# Mutational analysis of a minibinder against a bacterial ArsR family transcriptional regulator

The target was a bacterial ArsR family transcriptional regulator.

Target sequence: MLRAMGDPERLRLMTLLEPGEVCVSAIAAYFNEQLSTVSQRLKVLRNEDLVLTRRSGKHLYYRLADGHVRHILANALSHAAEVLPSPASKPLPVPLPTESSP

Starting binder sequence: NELDELYNRILEARSAIENREFGAAMAIITAGLRRLRAVRRRFRRRRRRGRGVPEELEDLLNEAMGMADDLRNLLLRAMEEASQ

Modelled complex:
Amino acid sequence: MLRAMGDPERLRLMTLLEPGEVCVSAIAAYFNEQLSTVSQRLKVLRNEDLVLTRRSGKHLYYRLADGHVRHILANALSHAAEVLPSPASKPLPVPLPTESSP
Amino acid sequence: NELDELYNRILEARSAIENREFGAAMAIITAGLRRLRAVRRRFRRRRRRGRGVPEELEDLLNEAMGMADDLRNLLLRAMEEASQ
């Protein structure tokens, strides 16, 4: 966990996942990055047990692993926000599929 | 790599849809899906021959195909709305 928090690219990925799960292609579009680059970074987070995956159709969705991870991330972001205000969020480029799938 | 290139090419259809260039968008998506299916056939052949396909490449293939399917559905919906 602490190794991912020291990597700003991985921290940004986790922040994007905080509101809910996101598929790899939407993440790649959001950061304007190659699909393979984003997929590799996400697999590192999965191997560190910071994120979980869910397959729905052909998409692989990533989400934060549990509430403990969410709380640690929220505390880290809150500490940073005390120093600087948060920038306005930007919309996801691809709509998420419905979350009603089993 | 090949899957990144195919993915990026297919993603250009999104801009074409937004610009109401529906013919161009359909051509991009159709050609992209054909090429992705060819990659999928290569992966299936490798598995049948006992050679593994890295999980990363299978995940990339599936994601690219999913995005292409989503864009095709978006395109069809946009074309229907434009005709009303």

Each effect reported here rests on a model's assessment of a predicted interface, so structures and outcomes alike were computed rather than measured.

## Trial 1

The binder mutations N1->E/E56->A/E63->D/D69->G lowered predicted affinity sharply relative to the parent, here the starting design. On the parent's helix 3, E63 lay against target V24, S25, L35 and H59, hydrogen bonding to the S25 and H59 side chains and the S25 and L60 backbones. Aspartate keeps the charge but may be too short to reach these partners. The mutations also removed the binder side chains that met target K43 (E56) and K58 (D69), whereas binder N1 had only grazed target S36. The variant could not be placed reliably, leaving its contacts unknown.

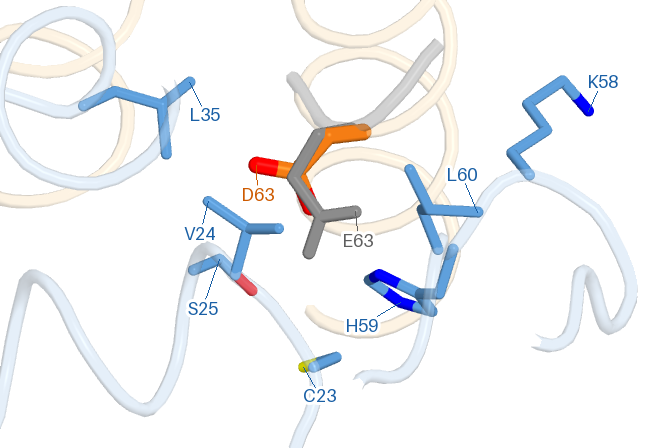
E63->D laid onto the parent's pose near target V24, S25, L35, H59 and L60, with the old side chain gray, the new one orange and target residues blue. In every panel, a dashed line is a polar contact in that particular model; the text counts only contacts that most of the models share.

## Trial 2

E56->Y/D69->T was expected to give a much weaker binder. In the parent, these helix 3 acids both met target lysines, E56 resting against K43 and D69 forming a salt bridge with K58. No dependable complex emerged, but neutral replacements plausibly matched these positive charges less well.

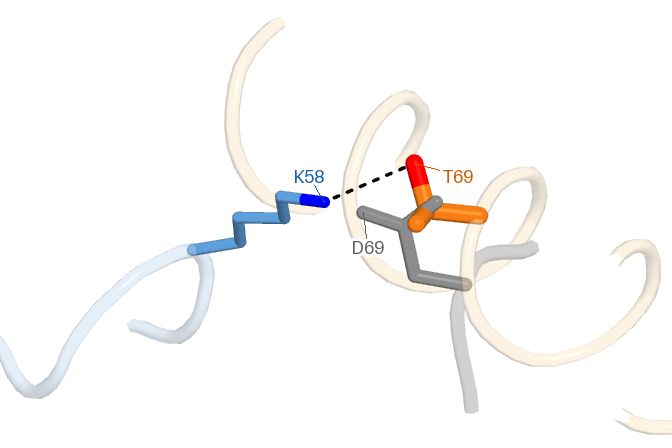
D69->T beside target K58.

## Trial 3

Y7->T/E63->Y underperformed the parent in silico by a wide margin. On binder helix 1, Y7 had covered target S25 and L35 and hydrogen bonded to the S25 backbone. The new binding mode was unresolved; threonine probably covered too little of that surface, while tyrosine at binder position 63 could hardly reproduce a carboxylate's hydrogen bonds.

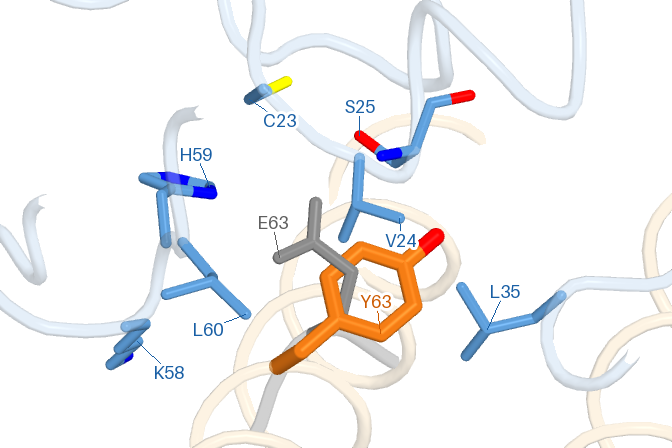
E63->Y among target V24, S25, L35, H59 and L60.

## Trial 4

Predicted affinity was far lower with Y7->Q/E55->R. Glutamine removed the binder's ring from target S25 and L35, and arginine reversed the helix 3 charge that had paired with target R46. Lost packing or charge repulsion could have been responsible, although the variant's position was too uncertain to tell.

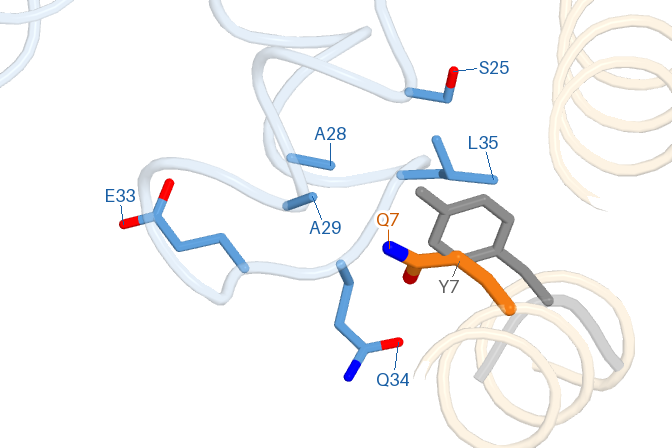
Y7->Q near target S25, A28, A29 and L35.

## Trial 5

With E63->L/G66->Y, predicted affinity decreased steeply. A leucine side chain cannot accept the hydrogen bonds that binder E63 received. Binder G66, a turn further along helix 3, had skimmed target K58 and H59, so a large ring there may have caused crowding. No trustworthy arrangement was available to check either explanation.

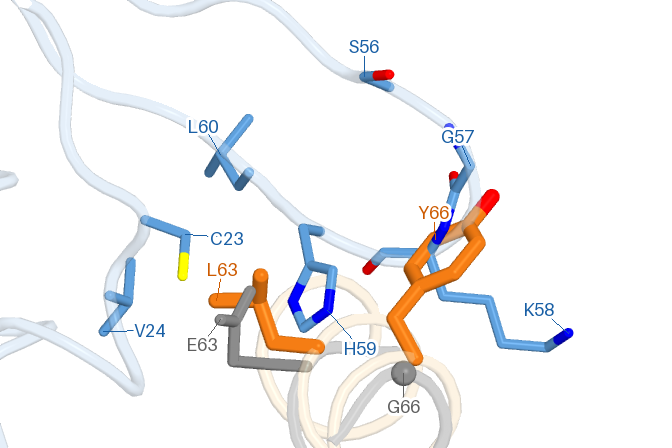
E63->L/G66->Y laid onto the parent's pose near target V24, K58, H59 and L60.

## Trial 6

The G66->N/D70->A variant strongly underperformed in silico. Alanine removed the helix 3 carboxylate that hydrogen bonded to target H59, and asparagine added bulk beside target K58 and H59. Either might have disturbed the fit against this target loop, and the model found no convincing placement.

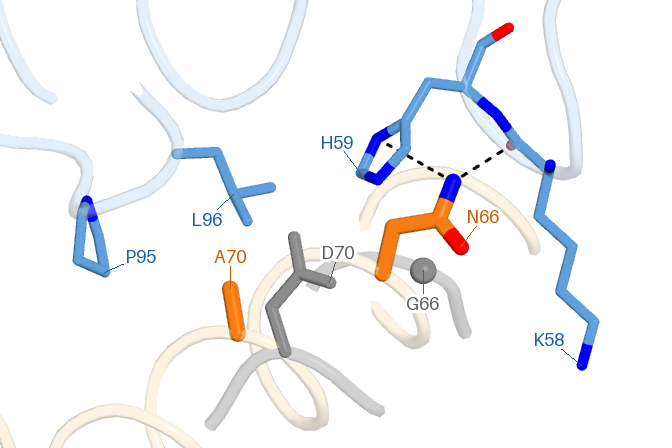
G66->N/D70->A with target K58, H59, P95 and L96.

## Trial 7

Y7->H increased predicted affinity greatly, and this variant became the parent. Histidine kept the packing against target S25 and L35 but hydrogen bonded to the S25 side chain instead of its backbone. Elsewhere, binder N62 gained contact with target K58 and binder M67 with target S25, while binder E63 lost its bond to the S25 side chain. The smaller ring may have let helix 3 settle closer to the target.

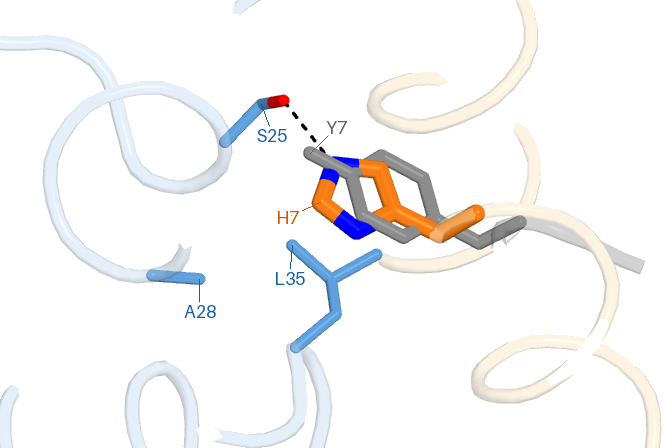
Y7->H against target S25, A28 and L35.

## Trial 8

R49->G/E56->D/N62->S/L74->F outperformed the parent in silico, and all four mutations were carried forward. On helix 3, D56 formed a salt bridge with target K43, which E56 had only brushed in the parent. Binder S62 replaced packing against target K58 with hydrogen bonds to its backbone and to target R55. Binder F74 reached target P95, whereas leucine had had no lasting partner.

Position 49, on binder helix 2, made no consistent contact before or after. The hydrogen bond to the target S25 side chain passed from binder H7 back to E63. The new helix 3 contacts plausibly helped, but no mutation was tested alone.

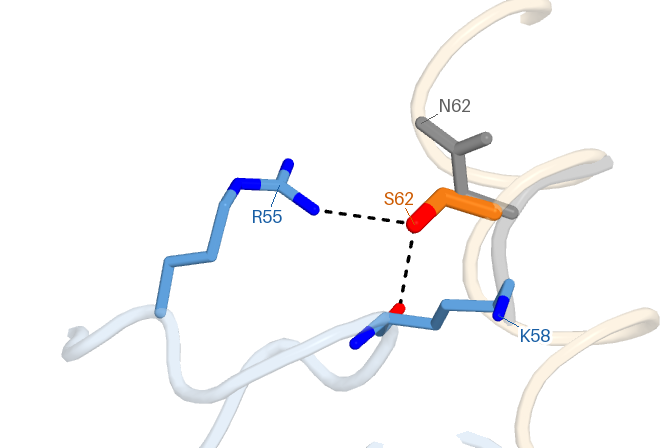
N62->S with target R55 and K58.

## Trial 9

The H7->F/D59->I variant was expected to be a stronger binder and became the parent. Binder F7 retained contact with target S25 and L35 and extended to A28, a largely nonpolar patch suited to a phenyl ring. On helix 3, I59 still lay against target L60 but gave up aspartate's salt bridges with target K43 and R55. Binder E63 also lost a bond to the target V24 backbone, and binder L71 lost contact with target P95. Better hydrophobic burial may have outweighed these losses, though each mutation's share was unknown.

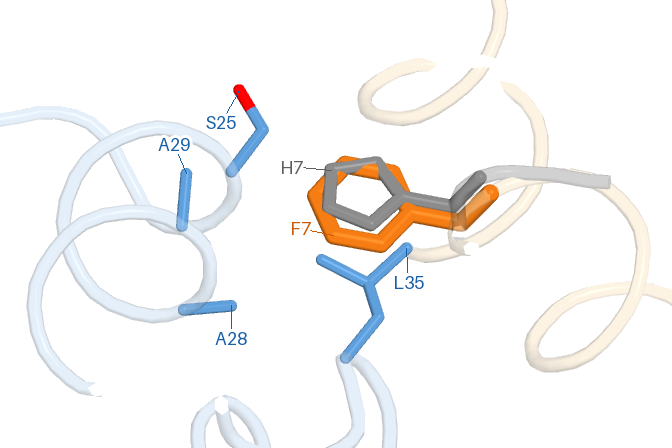
H7->F against target S25, A28, A29 and L35.

## Trial 10

D4->H/F7->S brought a large decrease in predicted affinity. On helix 1, the parent's D4 hydrogen bonded to the backbones of target L35 and S36 and to the S36 side chain, apparently capping the start of a target helix. Histidine is poorly suited to that role, and serine lacks the surface that binder F7 offered target A28 and L35. The new contacts could not be established.

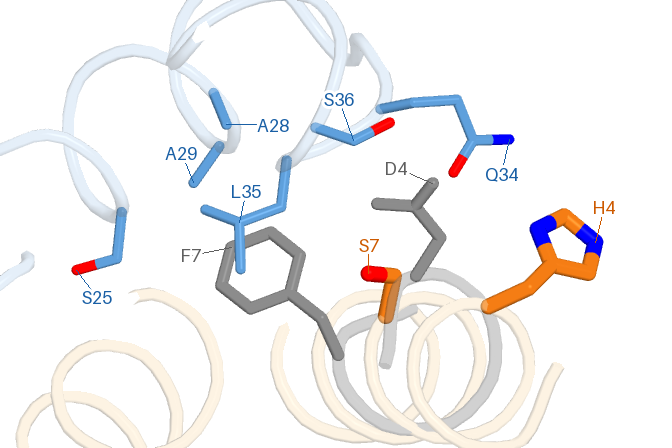
D4->H/F7->S laid onto the parent's pose near target S25, A28, Q34, L35 and S36.

## Trial 11

For F7->H/N8->R/M26->R/A64->L, predicted affinity was much lower. Binder N8, on helix 1, had hydrogen bonded to target Q34, and binder A64, on helix 3, had lightly met target L35. Binder M26, on helix 2, had no persistent target contact. Histidine had been accommodated at position 7 earlier, so a lost N8 bond or crowding by L64 seemed likelier causes, though the complex was too uncertain to confirm this.

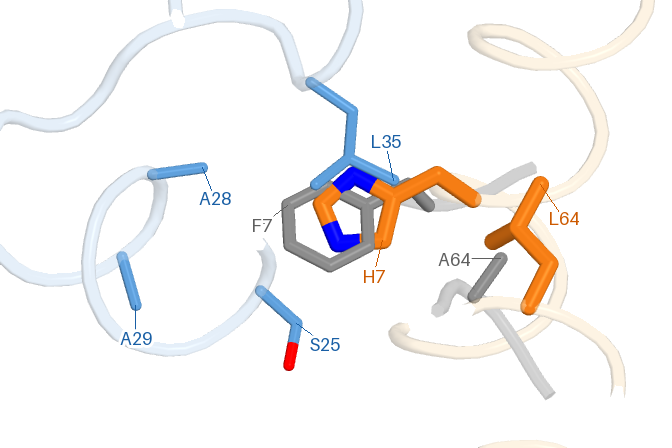
F7->H/A64->L near target S25, A28, A29 and L35.

## Trial 12

A far weaker binder was expected from N1->E/E63->D. The binder's terminal N1 had made only glancing contact with target S36, so the shortening of E63, with its bonds to target S25, H59 and L60, was the more probable cause. As in trial 1, no reliable placement emerged, this time with binder positions 56 and 69 left as in the parent.

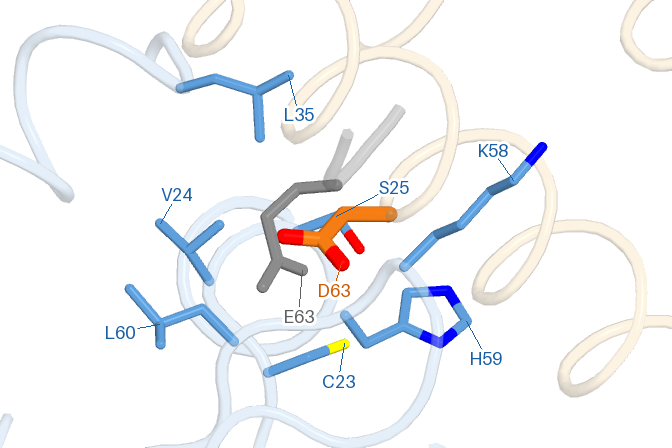
E63->D among target V24, S25, L35, H59 and L60.

## Trial 13

I59->F decreased predicted affinity markedly. Isoleucine had contacted target L60, and phenylalanine reached target V24 and S39 as well. These added contacts did not explain the outcome; the rigid ring may have been too large for a site that accommodated aspartate and isoleucine.

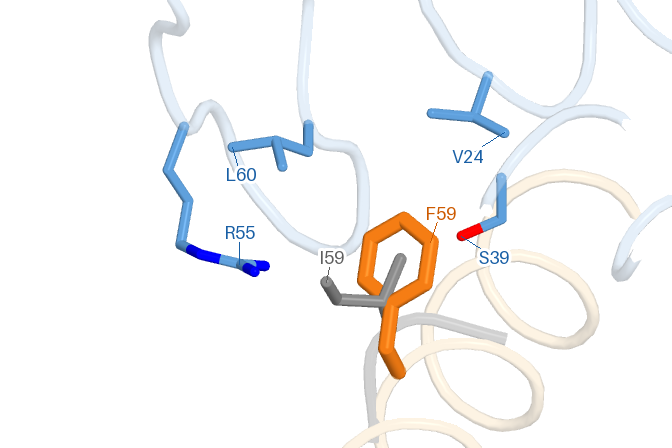
I59->F with target V24, S39, R55 and L60.

## Trial 14

F7->Y/R14->L/E63->Q/D70->L underperformed heavily in silico. In the parent, R14 on helix 1 rested on target V94, while binder E63 and D70 both hydrogen bonded to target H59. Glutamine preserves glutamate's length but not its charge, which may matter at position 63. With four mutations and an undefined binding mode, the cause could not be assigned.

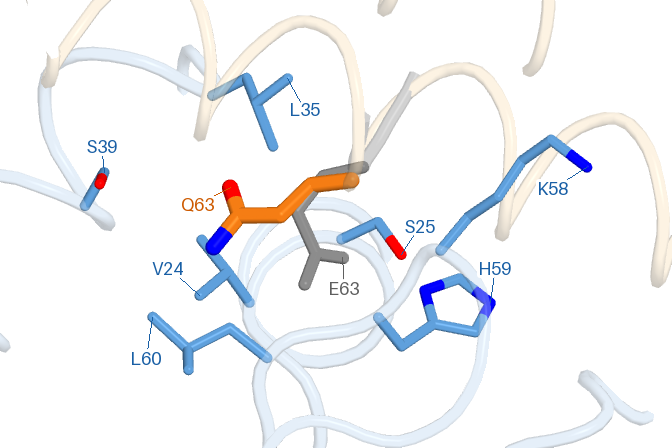
E63->Q laid onto the parent's pose near target V24, S25, L35, H59 and L60.

## Trial 15

D4->L alone left predicted affinity far lower. Leucine resembles aspartate in shape, but its side chain cannot hydrogen bond to target L35 or S36. Although the variant could not be positioned with confidence, the result suggested that this site depended on polar bonding more than on packing.

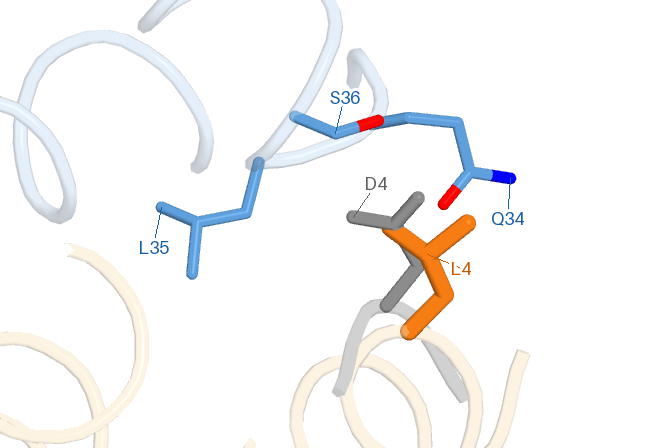
D4->L laid onto the parent's pose beside target Q34, L35 and S36.

## Trial 16

The F7->H/N8->K/E21->Q/E63->D variant was expected to be a much weaker binder. Binder E21, in a loop, had no regular target partner, whereas binder F7 had covered target S25, A28 and L35, and binder N8 had bonded to target Q34. The new contacts were indeterminate, but the outcome was again consistent with aspartate being too short at binder position 63.

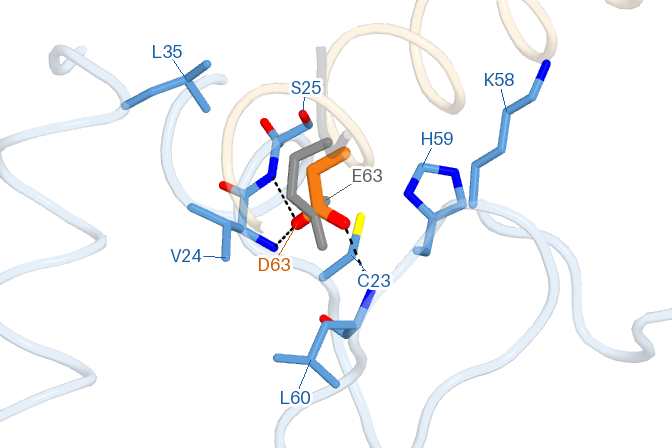
E63->D near target V24, S25, L35, H59 and L60.

## Final design and target preferences

The best design came from trial 9 and carried Y7->F/R49->G/E56->D/D59->I/N62->S/L74->F. Its predicted affinity was far higher than that of the starting design, and its interface was modelled with confidence.

Final binder sequence: NELDELFNRILEARSAIENREFGAAMAIITAGLRRLRAVRRRFRRRRRGGRGVPEDLEILLSEAMGMADDLRNFLLRAMEEASQ

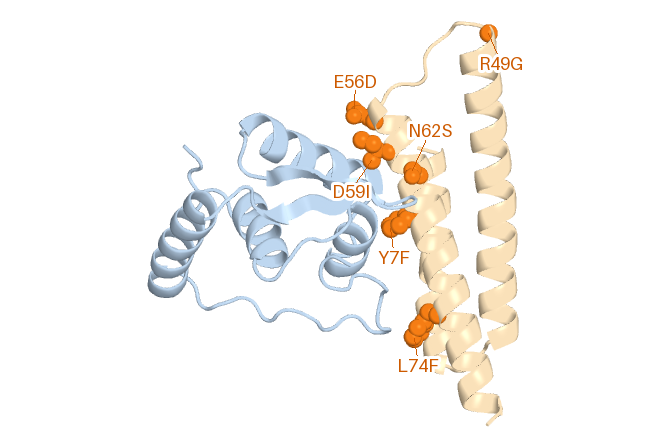
The final complex, with the target pale blue, the binder pale orange and side chains that differ from the start as orange spheres.

The predictions favored two acidic anchors on the binder: D4, bonded to target L35 and S36, and E63, bonded to target S25, H59 and L60. Only D4 was tested alone, but every variant lacking E63 fared far worse. Between these anchors, binder position 7 was best served by a ring without tyrosine's hydroxyl, either histidine or phenylalanine, against target S25 and L35.

Along helix 3, the favored design placed a medium-sized aliphatic residue at 59 against target L60, a small hydrogen-bonding residue at 62 by the target K58 backbone, and acids at 56, 69 and 70 facing target K43, K58 and H59, respectively. These preferences came mostly from combined mutations.

The predictions argued directly against leucine at binder position 4 and phenylalanine at 59. Less directly, they disfavored shortening or neutralizing binder E63, removing the ring at 7, placing long basic residues at 8, reversing the charge at 55, and adding bulk at 64 or 66.